The target is a phage protein.

Target sequence: MMCEELLQALVQYQMQQGEKPNTLRLNQDYYRAVLEQLAYPDWLIEKKIKNLDQSFLGVQVELTSEVETFEMRQIKKVAEF

Starting minibinder: SQAALNRVLGKVGVAAAQMYLALELAAEGETREARRYLRIVRRRDREIRRLARGLSPRGQRDVRRAKRLILEPYQ

Here is the predicted structure of the unmutated complex.
């Protein structure tokens, strides 16, 4: 399933880095499909798509058309060397 | 195999997402729906445990660590 790929990536990131990514960049259509596969009710999906709830599993979400699916970002590059 | 481990880790992620959904629903006052998703999460956890038994000892350790990091903060 499409949602398993995203969630596998998030799990592996957290296991490897010891912390959640700072931001999860998501294509809006992809994110909607993921939420539907996870059986989110429509009113909650709309809340997340309208940027009224900018989190997914405790990770800040940035909706963008610049990616086809998802991209994880970490801002702490100076501290991560 | 690594592919088998990755697949089980994906299922851990899905279970965590539905646990988070249950918590969000409870916070919105949808307690009946929240309990329904908690039952689904318990069924997913049983499946995860069953699939993990087919992994190497290292793979089983990785699944237990993932569950501690991802699922247990929400329990």

All structures and binding outcomes here are computed predictions, not measurements.

## Mutant 1: N6Y

The predicted effect of N6Y on binding is negligible. In helix 1 of the binder, Asn6 rests against target Gln8 and hydrogen-bonds to target Gln12. Tyrosine lies against both glutamines but loses the hydrogen bond, so the added ring contact may simply offset it. Asn6 stays.

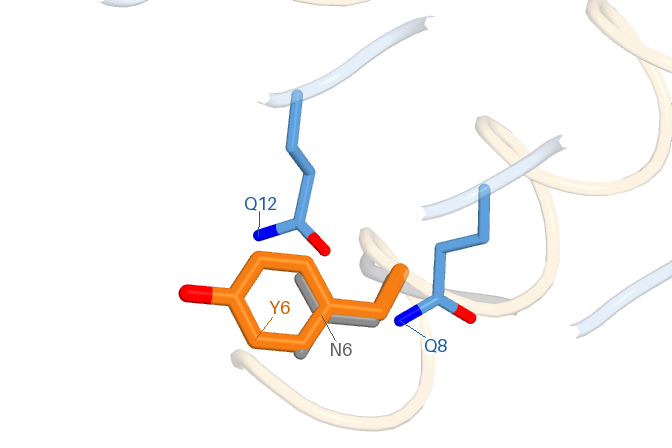
N6Y beside target Gln8 and Gln12, with the old side chain gray, the new one orange and target residues blue. These views use one predicted model apiece and draw its polar contacts as dashes; the text follows the consensus of the predictions, so the two can differ.

## Mutant 2: Y20F

Applied to the working design, Y20F is predicted to be binding-neutral. Binder Tyr20, in helix 1, leans on Leu57 in a target loop. Phenylalanine keeps that contact and also reaches target Gly58, which suggests that the tyrosine hydroxyl contributes little. The substitution is not adopted.

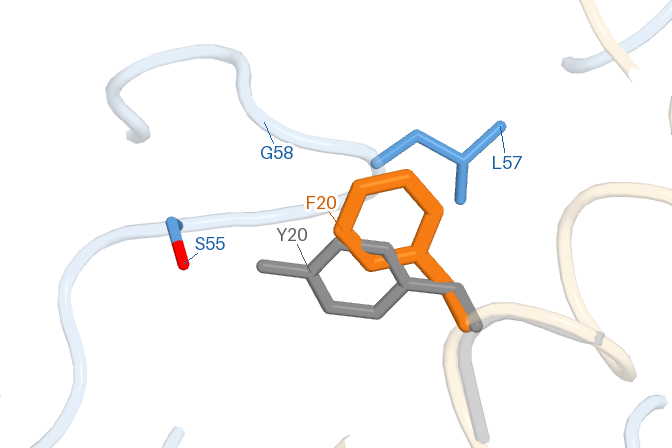
Y20F with target Ser55, Leu57 and Gly58.

## Mutant 3: E28W

The model says E28W leaves the interface about as strong as before. Binder Glu28, late in helix 1, touches target Trp43 and forms a salt bridge with target Lys47. Tryptophan lies against both, apparently trading the charge pair for nonpolar contact of similar worth. Glu28 remains.

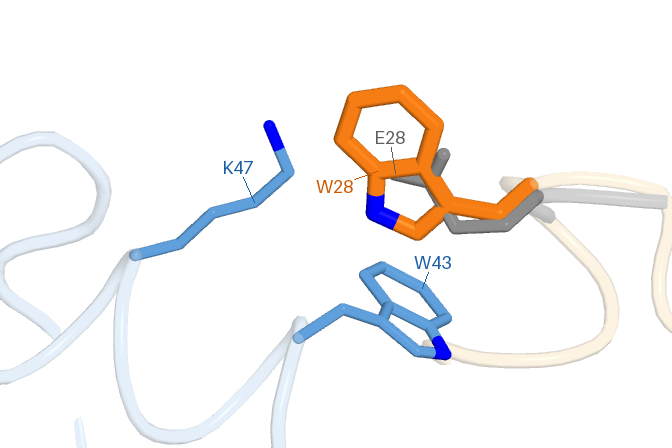
E28W with target Trp43 and Lys47.

## Mutant 4: Y20E

By the model's reckoning, the Y20E mutant is a stronger binder than the working design. Glutamate preserves tyrosine's contact with target Leu57 and adds a hydrogen bond to that residue's backbone. Nearby, binder Glu24 gains a hydrogen bond to target Tyr40, settles against Tyr40 and Lys48, and is no longer close to the like charge of target Asp53. Binder Ala17 loses contact with Leu57, and binder Tyr37 loses its hydrogen bond to the backbone of target Ala39.

Since phenylalanine here made no difference, the likely advantage is a carboxylate that can accept a backbone hydrogen bond, helped by the better surroundings of Glu24. Y20E enters the working design.

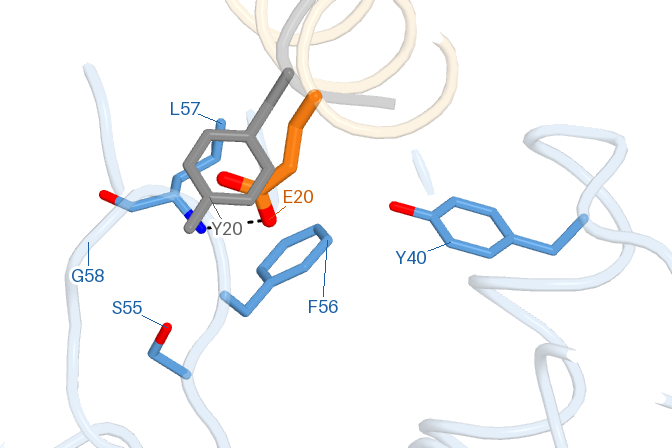
Y20E with target Tyr40, Ser55, Phe56, Leu57 and Gly58.

## Mutant 5: I70V

The I70V mutant shows essentially unchanged predicted binding. Binder Ile70, in helix 3, touches Val11 and Gln14 on a target helix. Valine, one carbon smaller, keeps only Val11, and binder Asn6 also slips off target Gln8. Neither lost contact seems important. Ile70 is retained.

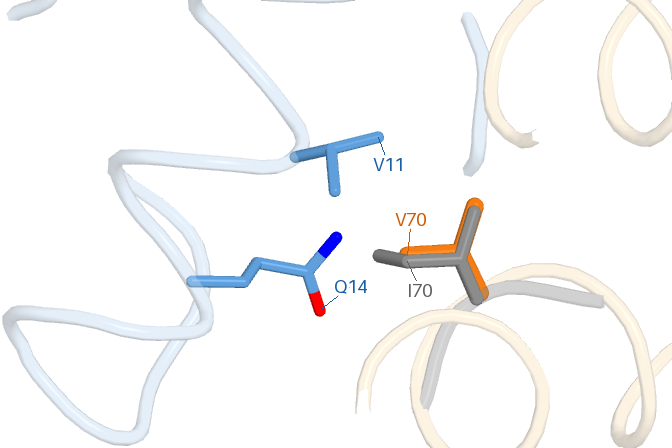
I70V with target Val11 and Gln14.

## Mutant 6: R65M

For R65M, the computed effect on binding is close to nil. Binder Arg65, in helix 3, lies along target Met15 and hydrogen-bonds to its backbone. Methionine supplies only the nonpolar contact, which appears to be enough. The working design keeps Arg65.

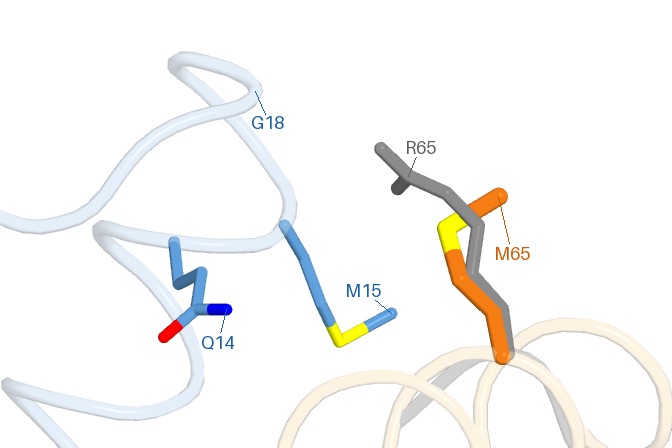
R65M with target Gln14, Met15 and Gly18.

## Mutant 7: A17W

In the working design, A17W is predicted to disfavor binding heavily. Binder Ala17, midway along helix 1, sets its methyl group against target Leu7 and Leu38. Tryptophan touches these as well as target Leu6, Val34, Leu35, Tyr40 and Phe56, and hydrogen-bonds to Tyr40. Binder Tyr37 regains its bond to the backbone of target Ala39. However, binder Gln18 loses its bond to the backbone of target Leu38, and binder Glu24 no longer nestles against target Tyr40 and Lys48.

The surroundings are largely hydrophobic, but the indole is probably too large to fit without disturbing how the helix sits. More contact need not mean a better fit. Ala17 stays.

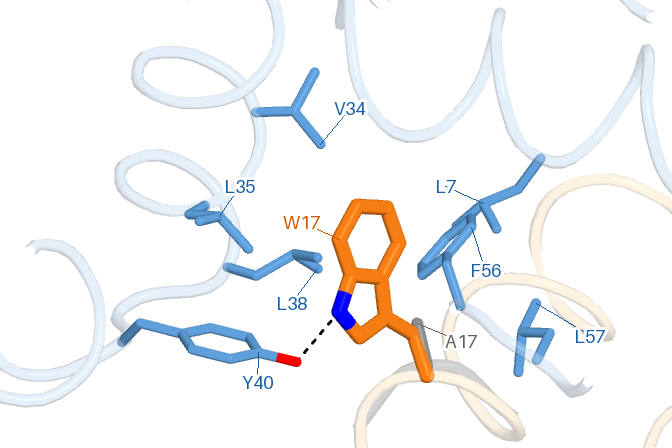
A17W among target Leu7, Val34, Leu35, Leu38, Tyr40, Phe56 and Leu57.

## Mutant 8: E24D

According to the model, E24D preserves the strength of the interface. Binder Glu24, in helix 1, hydrogen-bonds to target Tyr40, forms a salt bridge with target Lys48 and rests against both. The shorter aspartate gives up the packing but keeps the polar links, while binder Leu25 picks up target Leu44. The carboxylate seems to matter more than chain length. Glu24 is kept.

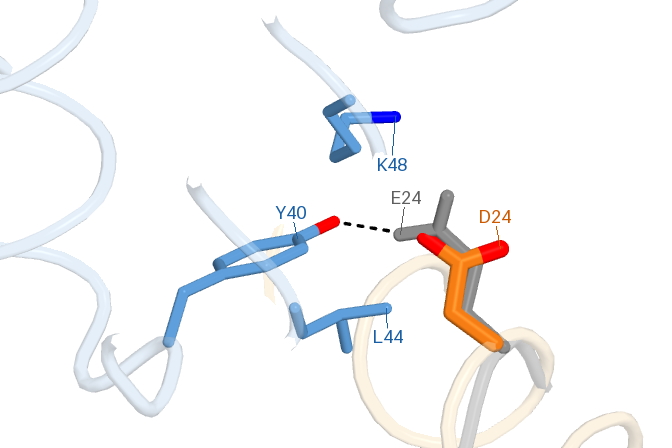
E24D with target Tyr40, Leu44 and Lys48.

## Mutant 9: L69I

The L69I mutant is predicted to bind about as well as the working design. Binder Leu69, in helix 3, spans target Gln14 and Met15, whereas isoleucine reaches only Gln14. Other binder residues still cover Met15, which may explain the tolerance. Leu69 remains.

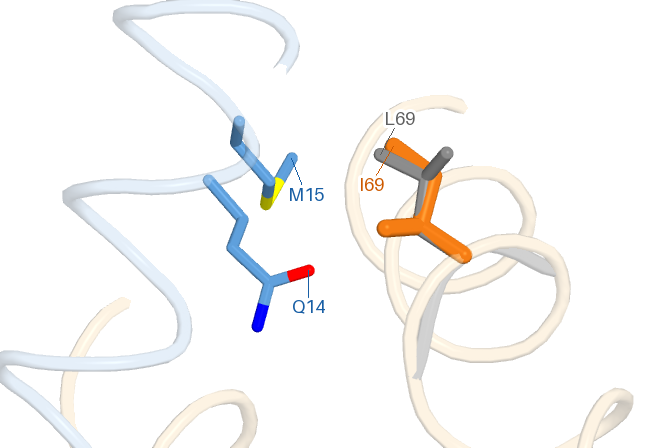
L69I with target Gln14 and Met15.

## Mutant 10: Y37I

The Y37I mutant shows improved binding in the prediction. Binder Tyr37, in helix 2, rests on Ala39 in a target loop, and isoleucine only grazes it. The gains are on the binder's helix 1: Lys11 recovers a salt bridge with target Glu4 that the starting design had, Val14 reaches target Cys3, and Leu25 meets target Pro41. Meanwhile, binder Glu24 and Glu28 lose packing against target Tyr40 and Lys47, respectively.

Isoleucine's own contact does not explain the result. Removing the bulky ring may let helix 1 sit more favorably. Y37I joins Y20E in the working design.

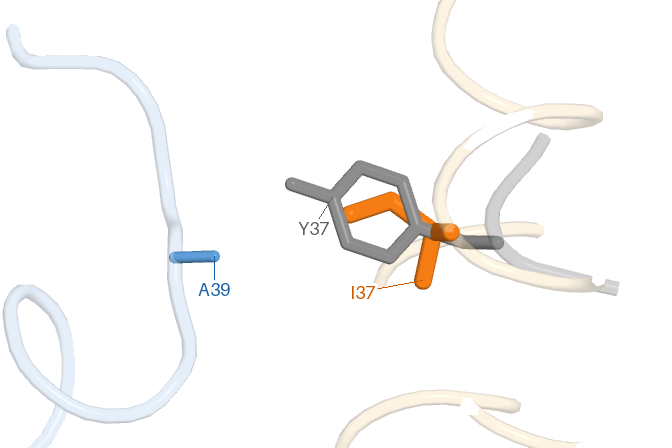
Y37I beside target Ala39.

## Mutant 11: R65K

R65K has no appreciable effect on predicted binding. Lysine keeps the positive charge in helix 3 and the contact with target Met15, but loses arginine's hydrogen bond to the Met15 backbone. As with methionine, a long side chain lying against the target appears sufficient. Arg65 stays.

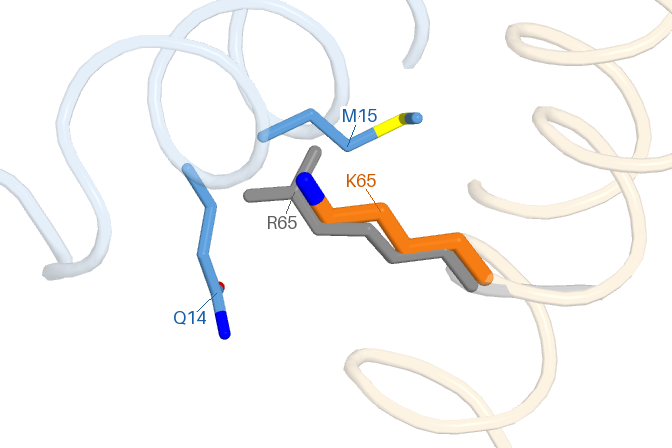
R65K with target Gln14 and Met15.

## Mutant 12: L9F

Made in the working design, L9F is computed to be neutral for binding. Binder Leu9, in helix 1, covers target Val11 and Met15. Phenylalanine covers the same pair, while binder Asp62 loses touch with Met15. This nonpolar patch seems to accept a ring without rewarding it. Leu9 is retained.

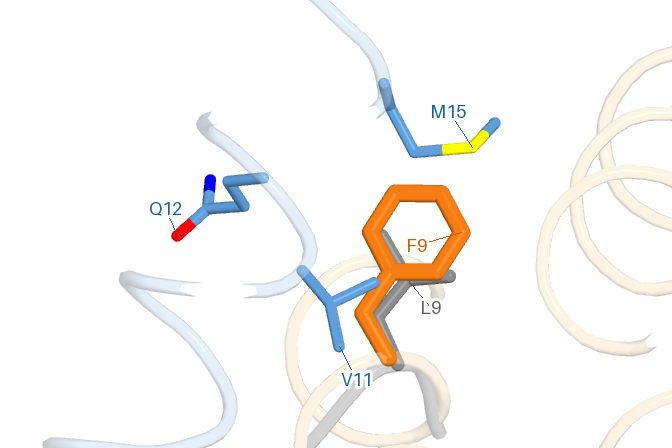
L9F with target Val11, Gln12 and Met15.

## Mutant 13: A17G

The model finds the interface about equally strong with A17G. Binder Ala17 now touches target Leu7, Leu38 and Phe56, whereas glycine only skims target Leu38, Tyr40 and Leu57. Further along helix 1, binder Leu21, Glu24 and Glu28 gain contact with target Ala39, Tyr40 and Lys47, respectively. Toward its start, binder Asn6 leaves target Gln8, binder Val14 leaves target Cys3, and binder Lys11 loses its salt bridge to target Glu4.

These shifts may cancel out. Taken with the tryptophan result, they suggest that staying small matters more at position 17 than the methyl group does. Ala17 remains.

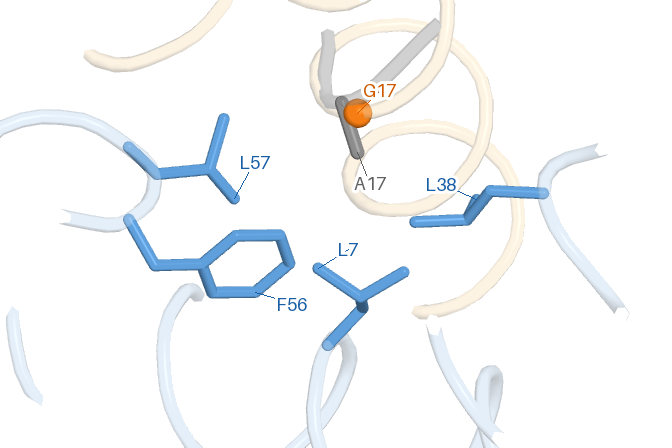
A17G with target Leu7, Leu38, Phe56 and Leu57.

## Mutant 14: N6Q

As modelled, the N6Q mutant is about as good a binder as the working design. The longer amide keeps asparagine's contact with target Gln8 but loses the hydrogen bond to target Gln12. Tyrosine also dropped that bond without penalty, so it looks dispensable. Asn6 is kept.

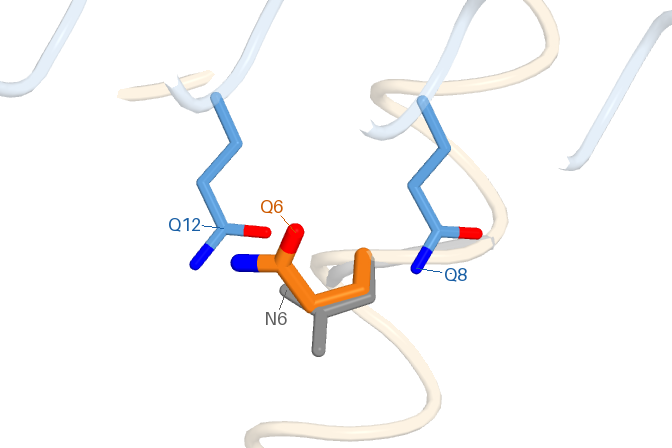
N6Q with target Gln8 and Gln12.

## Mutant 15: E28D

Predicted binding holds steady in the E28D mutant. Although shorter than glutamate, aspartate keeps both the contact with target Trp43 and the salt bridge to target Lys47. Tryptophan was tolerated too, so binder position 28 seems undemanding in size and charge. Glu28 stays.

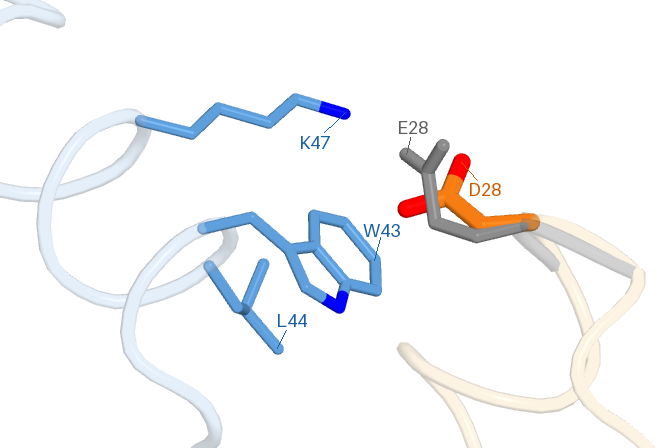
E28D with target Trp43, Leu44 and Lys47.

## Mutant 16: V14N

The predicted effect of V14N on binding is unfavorable. Binder Val14, in helix 1, fits against Cys3, Glu4 and Leu7 on a target helix, and asparagine retains only Leu7. Binder Asn6 and Ala17 lose contact with target Gln8 and Leu7, respectively, and the salt bridge from binder Lys11 to target Glu4 breaks. Binder Glu28 gains contact with target Lys47, and the backbone of binder Leu69 hydrogen-bonds to target Gln14, but these do not compensate.

A17G suffered similar losses without a net cost. The likelier cause is therefore the amide itself, placed against a largely nonpolar patch with no hydrogen-bond partner on the target. Val14 is retained.

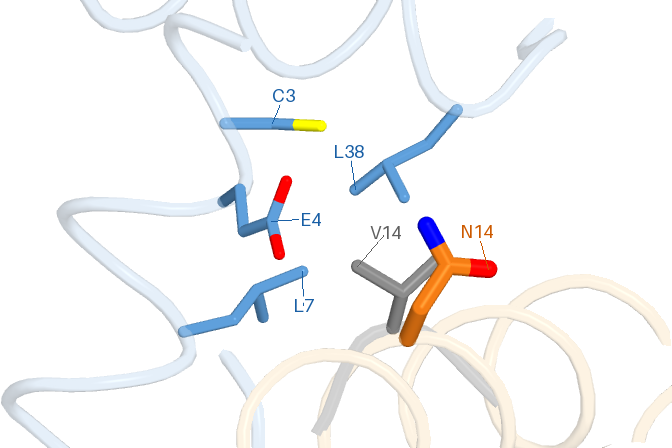
V14N with target Cys3, Glu4, Leu7 and Leu38.

## Mutant 17: L25F

Applied to the working design, L25F is expected to leave binding much the same. Binder Leu25, in helix 1, sits against Pro41 in a target loop. Phenylalanine extends to target Trp43 as well, while binder Leu21 and Glu24 gain contact with target Ala39 and Tyr40, respectively. The contacts do not explain why the added surface brings no benefit. Leu25 remains.

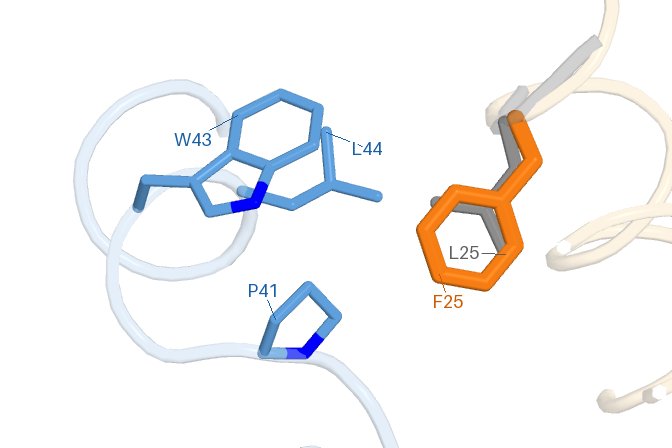
L25F with target Pro41, Trp43 and Leu44.

## The final design

The best design carries Y20E/Y37I. It is predicted to bind far better than the starting minibinder, and its interface is modelled with confidence.

Final sequence: SQAALNRVLGKVGVAAAQMELALELAAEGETREARRILRIVRRRDREIRRLARGLSPRGQRDVRRAKRLILEPYQ

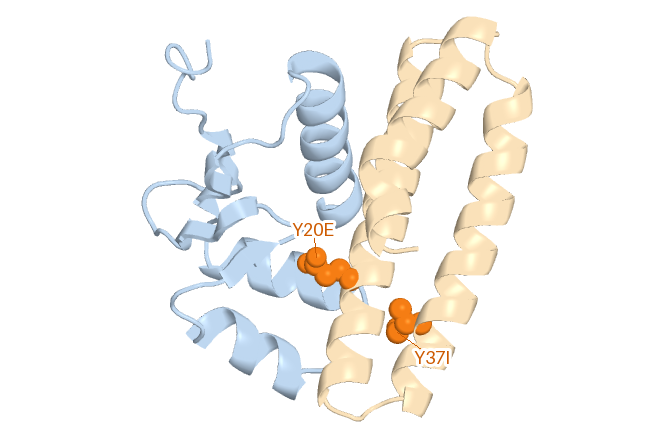
The whole final complex, with the target pale blue, the binder pale orange and the side chains that differ from the start shown as orange spheres.

## What this target wants

The predictions favor a binder whose helix 1 carries most of the interface. Position 14 does better with nonpolar valine than with asparagine against target Cys3, Glu4 and Leu7. Position 17 needs a small side chain, alanine or glycine, facing target Leu7, Leu38 and Phe56. At position 20, glutamate bonding to the backbone of target Leu57 is preferred to an aromatic ring, and at position 24 either acid serves to link target Tyr40 and Lys48. Binder Gln18 bonds to the backbone of target Leu38 and binder Leu21 rests on Tyr40, though neither was varied. In helix 2, isoleucine is favored over tyrosine at position 37, near target Ala39, probably for indirect reasons.

The flanks look more permissive. Binder positions 9, 65, 69 and 70 cover target Val11, Gln14 and Met15, and accept the alternatives tried, all of which offer nonpolar surface. Positions 6, 25 and 28 take larger rings without predicted gain. The things to avoid are bulk at position 17, a polar amide at position 14, and assuming that extra contacts alone will raise predicted affinity.